The target is an acetyltransferase from Hyphomicrobiales, possibly a single domain of a larger protein. The site runs across several strands and the neighbouring loops and helices, mixing hydrophobic patches with exposed arginines.

Target sequence: MTQTVQHDPSRHRFELAVDGETVFTEYRLTPGVITFLHTLTPPRLRGRGLAAIVVKAALDYARSEKLQVVPACWYVNEYIDTHPEFQDLRVQRAT

The starting binder is an antibody Fv: VH: EVQLVQSGAEVKKPGDSLKISCKGSGYTSKFQIIGWVRQKPGKGLEWMGIIISEFDYERYSPSSLGQVSISVDKSISTAYLQWSSLKASDTAMYYCARQEPDTEESNSGWALDYWGQGTLVTVSS VL: QSVLTQPPSVSAAPGQKVTISCSGSNSNIDDYYVSWYQQLPETAPKLLIYEDDKRPSGIPDRFSGSKSGTSATLGITGLQTGDEADYYCGTLDSSLDMTVFGTGTKVTVL

Predicted complex (target, then binder):
Amino acid sequence: MTQTVQHDPSRHRFELAVDGETVFTEYRLTPGVITFLHTLTPPRLRGRGLAAIVVKAALDYARSEKLQVVPACWYVNEYIDTHPEFQDLRVQRAT
Amino acid sequence: EVQLVQSGAEVKKPGDSLKISCKGSGYTSKFQIIGWVRQKPGKGLEWMGIIISEFDYERYSPSSLGQVSISVDKSISTAYLQWSSLKASDTAMYYCARQEPDTEESNSGWALDYWGQGTLVTVSS
Amino acid sequence: QSVLTQPPSVSAAPGQKVTISCSGSNSNIDDYYVSWYQQLPETAPKLLIYEDDKRPSGIPDRFSGSKSGTSATLGITGLQTGDEADYYCGTLDSSLDMTVFGTGTKVTVL
Repeated sequence: MTQTVQHDPSRHRFELAVDGETVFTEYRLTPGVITFLHTLTPPRLRGRGLAAIVVKAALDYARSEKLQVVPACWYVNEYIDTHPEFQDLRVQRAT
Repeated sequence: EVQLVQSGAEVKKPGDSLKISCKGSGYTSKFQIIGWVRQKPGKGLEWMGIIISEFDYERYSPSSLGQVSISVDKSISTAYLQWSSLKASDTAMYYCARQEPDTEESNSGWALDYWGQGTLVTVSS
Repeated sequence: QSVLTQPPSVSAAPGQKVTISCSGSNSNIDDYYVSWYQQLPETAPKLLIYEDDKRPSGIPDRFSGSKSGTSATLGITGLQTGDEADYYCGTLDSSLDMTVFGTGTKVTVL
């Protein structure tokens, strides 16, 4: 069924529906930049790696659209820190 | 334990500039989101905006945009709220607060888990 | 203009239970976790409840949170004089793209 990450542009979300609940990451677009604001995993779905699946899909999208990433969400920032293949997408840190 | 310590009370006149501070300590990660919350006399809490210190990324409420600046000095773990020209309507208590970071075990990235003691700003002629 | 509406006050005798409602919408409470804050007289707010119903360390279990649809509720059982404070709900609002707080509820112990 819907076991793949769906992109809902009207709600600014990448989401995965599991067992009647939704894991999602939310974003805002500005020219050339995608800013990830919130990642939410319902309590019953935690510890299963679902947020990582959603965030990976969102970062794959950012790459395909040639967007720079602002990780305004701790989870997305940590995911990029631990996944070198996405580090080139992240905006430079402030000095 | 995380602590946020704010600068002392200010008595100002309309048109004055002002910069108040919020020094954090006890952080376990360099990624921090610091928010500012206003409470006018006898009123409720009003979110003003946030800064993400690692990326110098700011967001403002509509009422705060263009009215104040939020900034950070990462070298001393200090966030700032700044006015170039105060108005009498800026009289309020100003709190800084940390937005709790998300984790796989806790997804509460909107809660303000640690608060500064507040900085009272009084603006009168 | 209040996005999250709370009753202005509630009161009860010591040992009693009070509940505080927080009414929102499908752009806030329905989609996002609710937090509650206690503000004792002349002090900074303190986080009381997060993730709708979880208590930070040091918050006694007589404080409880719940959510149904677009409404959240804070419950206080075993009411004590030290609970006299203002209580605020808070959450994210997707249409305003910001954190919003409830209008606040003053709890009075009779």

Structures and outcomes alike are computed predictions, not laboratory measurements. Binder residues are marked HC or LC for heavy or light chain, unmarked residues are the target's, and numbering runs sequentially along each chain. Each design is made from, and compared with, the best so far, which we call the incumbent.

## Design 1: HC N107Y

Under HC N107Y, predicted binding to the target is essentially unaffected. The asparagine, in CDR-H3, hydrogen-bonds to the backbone of T39, whereas tyrosine lies against T39, L40 and R46. The added packing may simply offset the lost bond. The starting antibody remains the incumbent.

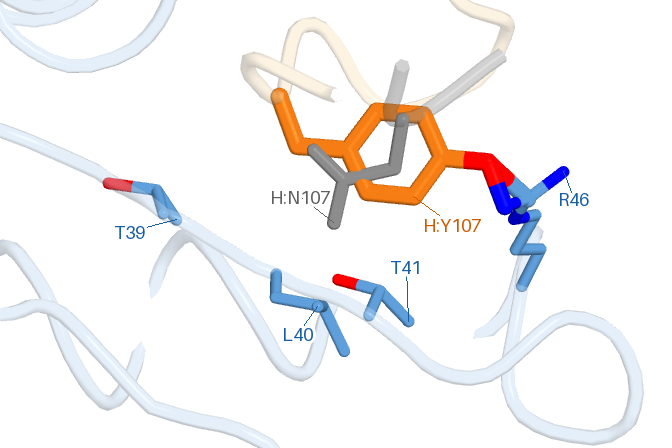
HC N107Y beside T39, L40, T41 and R46, with the old side chain gray, the new one orange and target residues blue. Each close-up shows one of several predicted models, with close polar atoms joined by dashes; the text follows the consensus of the predictions, so the two can differ.

## Design 2: HC S106W

HC S106W appears inconsequential for predicted binding. Next door in CDR-H3, the serine only grazes R46, while tryptophan reaches T39, L40, T41 and Y75. The contacts do not explain why so much new surface brings no gain, and the swap is dropped.

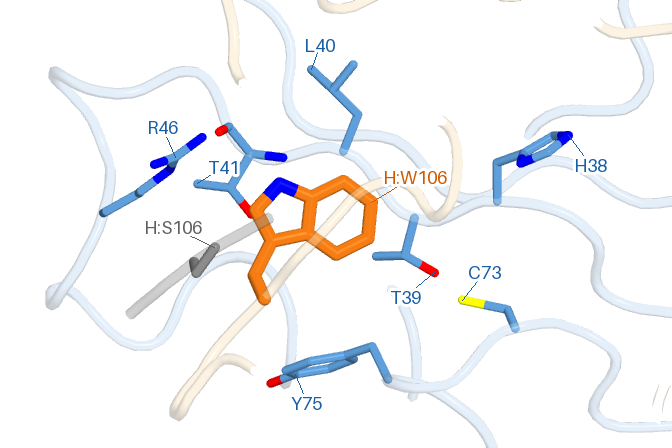
HC S106W near T39, L40, T41 and Y75, with the old binder laid onto the new pose.

## Design 3: LC Y32I, Y33D and L92Q

With LC Y32I, Y33D and L92Q, affinity is estimated to be lower than the incumbent's. In CDR-L1, LC Y32 rests on F24 and E26 and hydrogen-bonds to E26, while LC Y33 covers L40 and P43 and bonds to R46 and the T41 backbone. LC L92, in CDR-L3, leans on H38.

None of the replacements holds a lasting contact, and a new bond from HC N107 to the T41 backbone does not make up the difference. The tyrosines probably suit this mixed surface by offering both a ring and a hydroxyl, but we cannot apportion the loss. All three swaps are discarded.

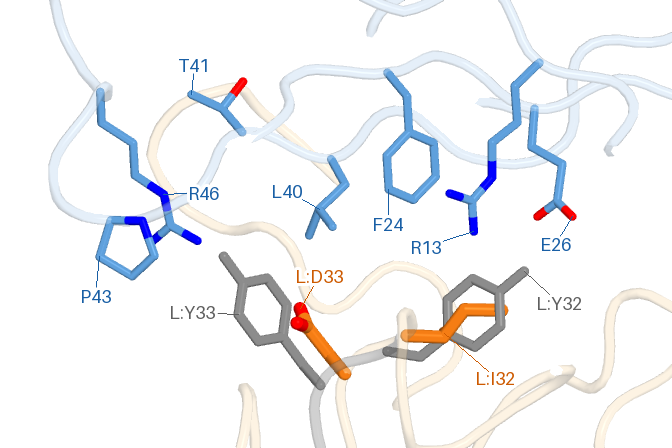
LC Y33D and Y32I, with F24, E26, L40, T41, P43 and R46.

## Design 4: LC L92W

Introduced into this binder, LC L92W is a predicted improvement for binding. Leucine can only lie against H38; tryptophan does that and hydrogen-bonds to it too. An indole, with its flat face and NH donor, is a plausible match for a histidine ring.

The surroundings also adjust: HC S108 meets L40, HC W110 settles against L37 and bonds to its backbone, and HC Y57 leaves A72. This design becomes the incumbent.

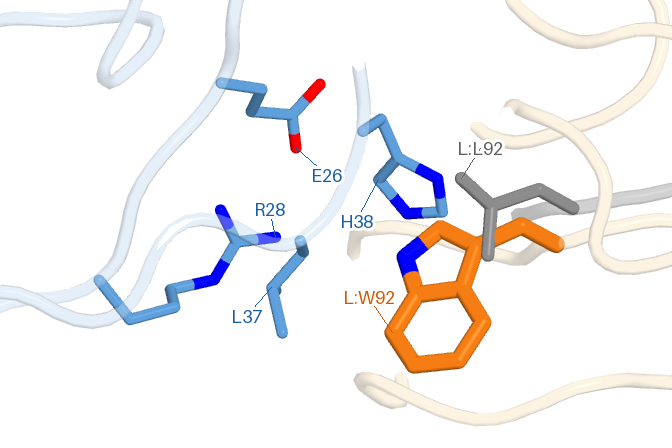
LC L92W with H38, L37, E26 and R28.

## Design 5: HC F55Y

HC F55Y is expected to leave the complex about as stable as before. This CDR-H2 phenylalanine sits among P71, N77, R90, V91 and R93. Tyrosine occupies the same spot and turns the N77 contact into a hydrogen bond, while HC S108 slips off L40. The shared ring seems to matter more than the hydroxyl, and we keep phenylalanine.

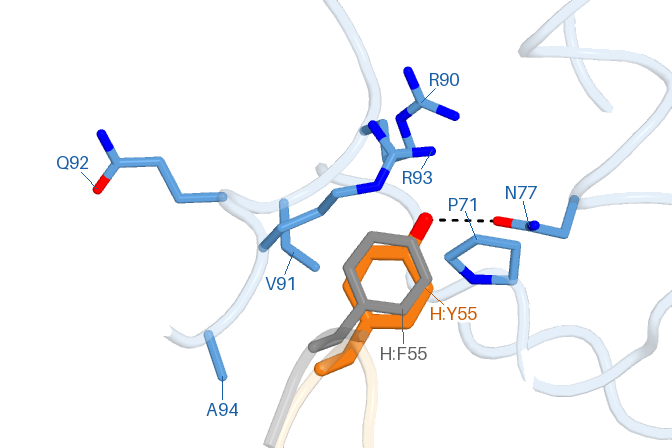
HC F55Y among P71, N77, R90, V91 and R93.

## Design 6: HC W110F

Under HC W110F, modelled binding is much the same. The CDR-H3 tryptophan touches L37 and H38 and bonds to the L37 backbone. Phenylalanine, which has no donor, retains only H38, and HC S108 again loses L40.

A smaller ring apparently suffices, which suggests that the L37 and L40 contacts gained in design 4 are not the main source of that improvement. Tryptophan stays.

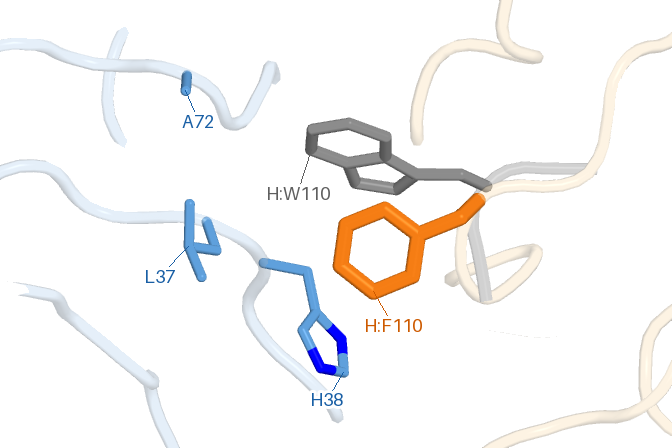
HC W110F beside L37, H38 and A72.

## Design 7: HC F31Y

HC F31Y appears beneficial to predicted binding. In CDR-H1, phenylalanine rests against C73, W74 and N77. Tyrosine keeps the packing on W74 and N77 and adds hydrogen bonds to the backbone of P71 and C73. In this setting the hydroxyl may help by satisfying main-chain groups that a bare ring cannot. The swap joins LC W92 in the new incumbent.

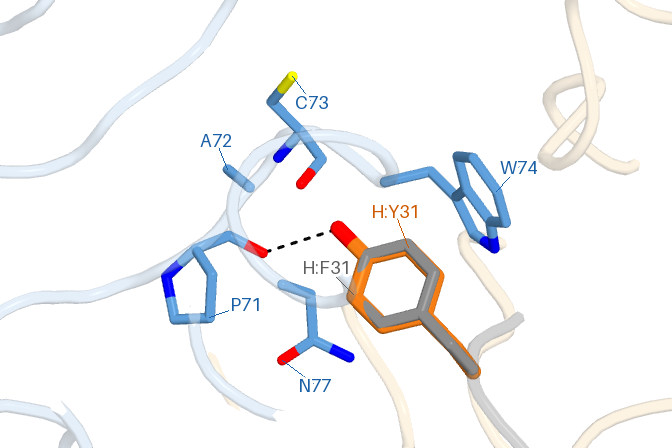
HC F31Y with P71, C73, W74 and N77.

## Design 8: HC Y57W

The HC Y57W variant's affinity is estimated to be close to the incumbent's. The CDR-H2 tyrosine lies over T35 and V70, and tryptophan extends this to A72, but neighbouring HC R59 loses L37. The larger ring may just trade one hydrophobic contact for another, and it is not retained.

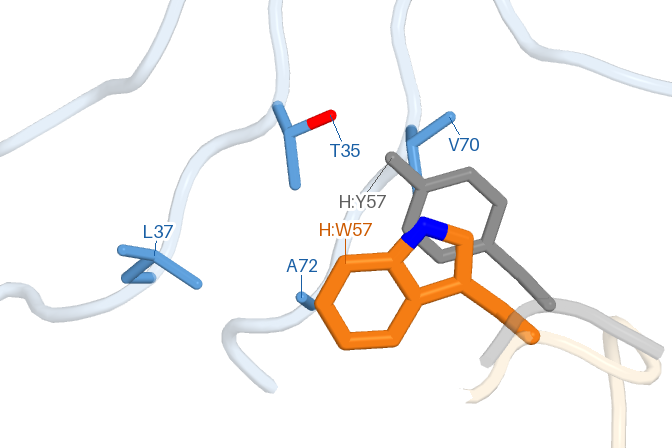
HC Y57W near T35, L37, V70 and A72.

## Design 9: HC Y57R, R59W and P101F

Introduced together, HC Y57R, R59W and P101F improve predicted binding. At HC 57, arginine gives up T35, holds V70 and reaches V91. At HC 59, also in CDR-H2, the old arginine touches L37, whereas tryptophan spans R28, T35 and L37. In CDR-H3, phenylalanine takes over proline's place against W74.

HC R59 sits close to the like-charged R28 in the starting model, so a neutral ring able to lie along that arginine makes chemical sense. An aromatic partner for W74 is reasonable too. No swap is isolated here, so the credit belongs to the set, and all three enter the incumbent.

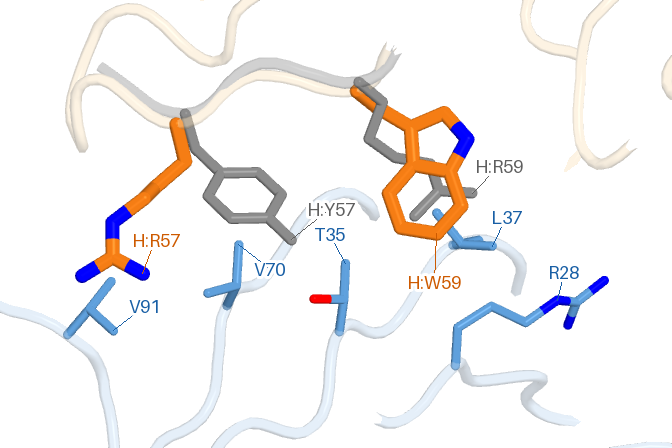
HC Y57R and R59W with R28, T35, L37, V70 and V91.

## Design 10: HC I52L, HC S108A and LC D31G

The combination of HC I52L, HC S108A and LC D31G is expected to leave the strength of the complex roughly unchanged. Leucine in CDR-H2 adds P71 to isoleucine's contact with A72. Alanine in CDR-H3 keeps serine's contact with L40 but loses H38. Glycine in CDR-L1 forfeits the aspartate's salt bridges to R11 and R13, merely brushing R13, F24 and L40.

Meanwhile HC E104 pairs with R46, HC T103 meets W74, and HC Y31 bonds to the W74 backbone. Either gains balance losses or the LC D31 bridges contribute little. The incumbent stands.

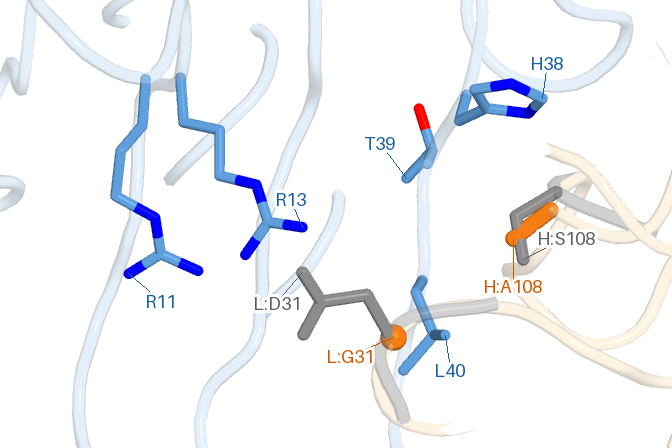
HC S108A and LC D31G with R11, R13, H38 and L40.

## Design 11: HC F55Y

Under HC F55Y, now on the updated background, predicted binding is again unaffected. Tyrosine preserves all of phenylalanine's packing and hydrogen-bonds to N77 and R90. Polar groups here may be as well served by water as by a hydroxyl, so the new bonds could bring little net benefit. Phenylalanine remains.

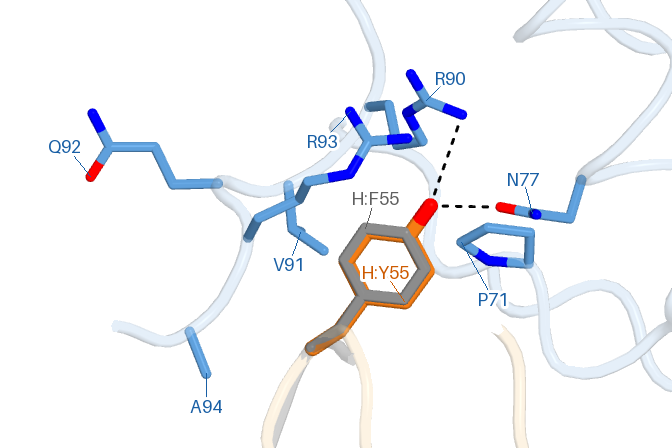
HC F55Y with P71, N77, R90, V91 and R93.

## Design 12: HC E54R, HC N107P and LC Y33K

Together, HC E54R, HC N107P and LC Y33K appear severely detrimental to predicted binding. In the incumbent, HC E54 in CDR-H2 forms a salt bridge with R93 and a main-chain bond with A94. HC N107 pairs backbone to backbone with T39 and touches C73 and W74, while LC Y33 covers L40 and bonds to R46.

The variant cannot be placed reliably on the target, so we have no new contacts to read. Arginine and lysine would bring positive charge toward R93 and R46, and proline lacks a backbone NH and restricts the loop. Any of these could be responsible, and none is kept.

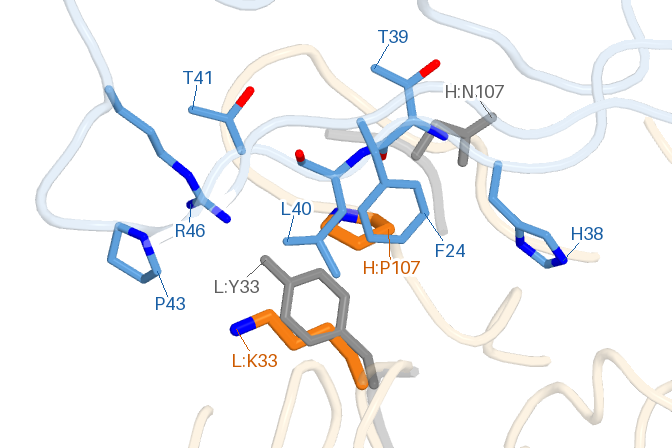
HC N107P and LC Y33K near T39, L40 and R46, with the variant laid onto the earlier design's pose.

## Design 13: HC S53F

The HC S53F variant's estimated affinity is about level with the incumbent's. Serine and phenylalanine alike make only glancing contact with A94. This CDR-H2 position seems to offer a ring nothing to rest on, and serine stays.

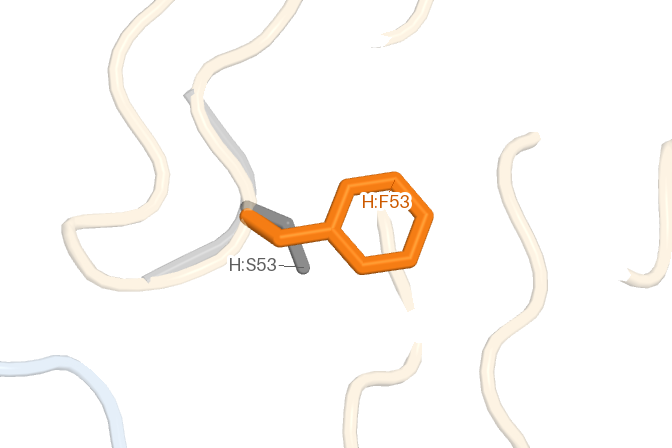
HC S53F, with no target residue close enough to be drawn.

## Design 14: LC D97W

Introduced into this binder, LC D97W is a major setback for predicted binding. The CDR-L3 aspartate lies against R28 and forms a salt bridge with it. Tryptophan spreads over H12, E26, Y27, R28 and L37 but cannot pair with the charge, and HC S108 loses L40.

That last contact also disappears in neutral designs, so the likelier causes are the missing salt bridge and the difficulty of accommodating so large a ring. We keep the aspartate.

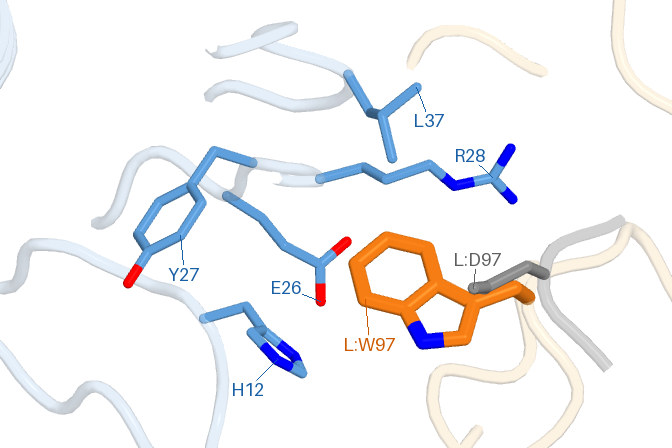
LC D97W with H12, E26, Y27, R28 and L37.

## Design 15: HC Y31Q, HC F55T and LC S94N

HC Y31Q, HC F55T and LC S94N together are expected to weaken the complex greatly. The first two remove the ring against W74 and N77 and the ring between P71 and R93. The third alters a CDR-L3 serine that hardly reaches E26 and R28.

No dependable pose emerges for the variant. Replacing two well-seated aromatics with smaller polar side chains is the natural suspect, though the effects cannot be separated. The incumbent is unchanged.

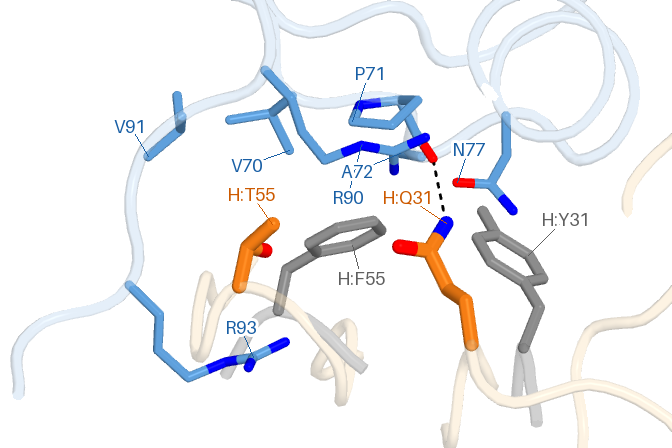
HC F55T and Y31Q with P71, N77, R90, V91 and R93.

## Design 16: HC R57Q

Under HC R57Q, computed binding barely moves. Glutamine keeps arginine's contact with V70 but falls short of V91. Neither the positive charge nor the extra reach seems necessary, which points toward HC W59, HC F101 or both as the source of the gain in design 9. Arginine is retained.

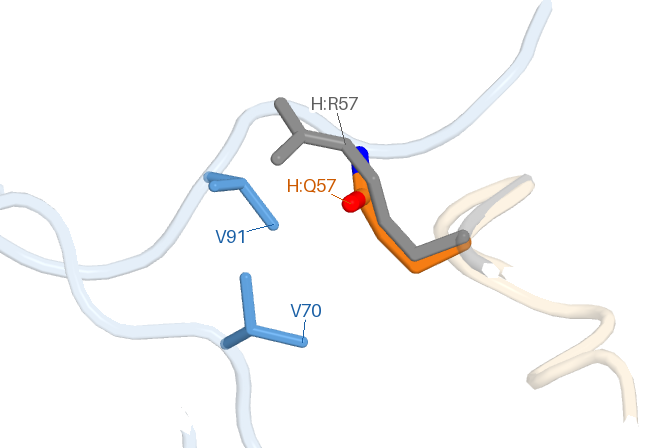
HC R57Q beside V70 and V91.

## Design 17: LC S94T

LC S94T appears neutral for predicted binding. Where serine only skims E26 and R28, threonine hydrogen-bonds to both, and its backbone also bonds to R28. LC Y32 picks up F24 as well. The contacts look richer and do not account for the flat result. Serine stays.

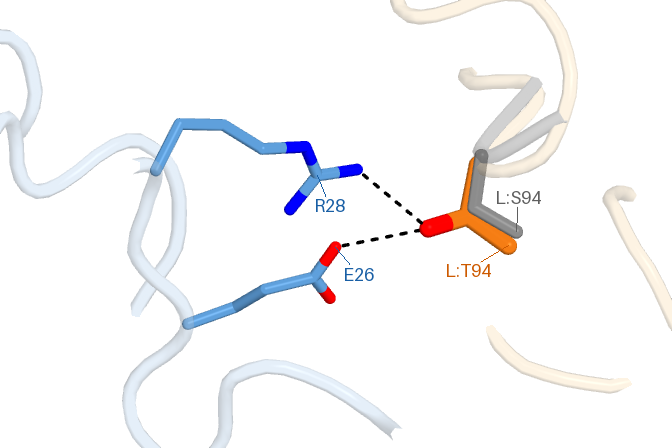
LC S94T with E26 and R28.

## Design 18: HC Y31F

With the reversion HC Y31F, affinity is estimated to be close to the incumbent's. The bonds to the P71 and C73 backbone disappear, the ring rests on C73, W74 and N77, and HC I33 gains contact with A72.

The hydroxyl that helps in design 7 is therefore dispensable here, perhaps because the swaps from design 9 or the new A72 contact compensate. The incumbent keeps its tyrosine.

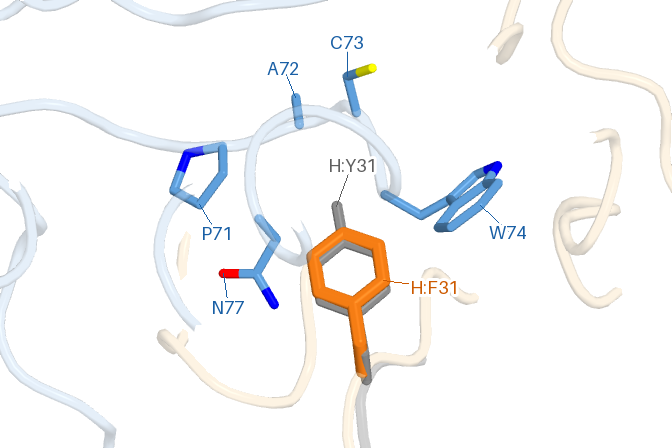
HC Y31F with P71, A72, C73, W74 and N77.

## The resulting antibody

The best overall is design 9, carrying LC L92W and HC F31Y, Y57R, R59W and P101F. It is predicted to bind far better than the starting antibody, and its interface is modelled with confidence.

Final sequence: VH: EVQLVQSGAEVKKPGDSLKISCKGSGYTSKYQIIGWVRQKPGKGLEWMGIIISEFDREWYSPSSLGQVSISVDKSISTAYLQWSSLKASDTAMYYCARQEFDTEESNSGWALDYWGQGTLVTVSS VL: QSVLTQPPSVSAAPGQKVTISCSGSNSNIDDYYVSWYQQLPETAPKLLIYEDDKRPSGIPDRFSGSKSGTSATLGITGLQTGDEADYYCGTWDSSLDMTVFGTGTKVTVL

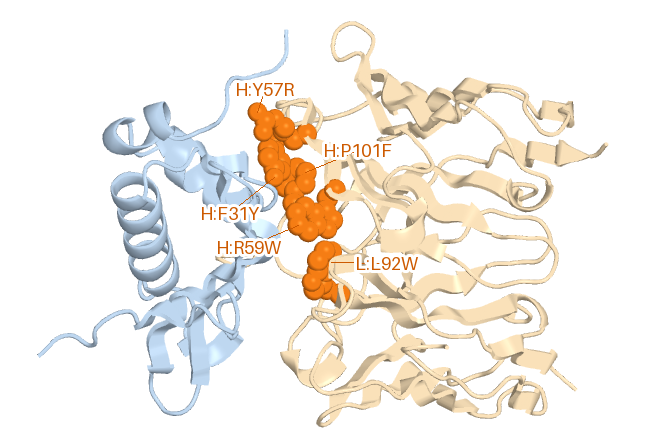
The whole final complex, with the target pale blue, the binder pale orange and side chains that differ from the start as orange spheres.

## What this target wants

The predictions favor well-placed aromatics: tryptophan at LC 92 against H38, and phenylalanine or tyrosine at HC 55 between P71 and R93 and at HC 31 beside W74. The benefit of a hydroxyl at HC 31 depends on the background. They also favor tryptophan at HC 59, across R28, T35 and L37, and phenylalanine at HC 101 on W74, although these are tested only together. HC 110 accepts either tryptophan or phenylalanine, and HC 57 tolerates varied side chains over V70.

Among the polar contacts, the clearest predicted preference is for aspartate at LC 97, opposite R28. On evidence from combined swaps, it also seems prudent to keep HC E54 against R93, the tyrosines at LC 32 and 33, and the HC 107 backbone pairing with T39.

The predictions argue against bulk in place of LC D97 and, less directly, against positive charges facing R46 or R93, proline at HC 107, and stripping out the interface rings. Extra bulk at HC 53, 106 or 107 and extra hydrogen bonds at HC 55 or LC 94 bring no predicted gain.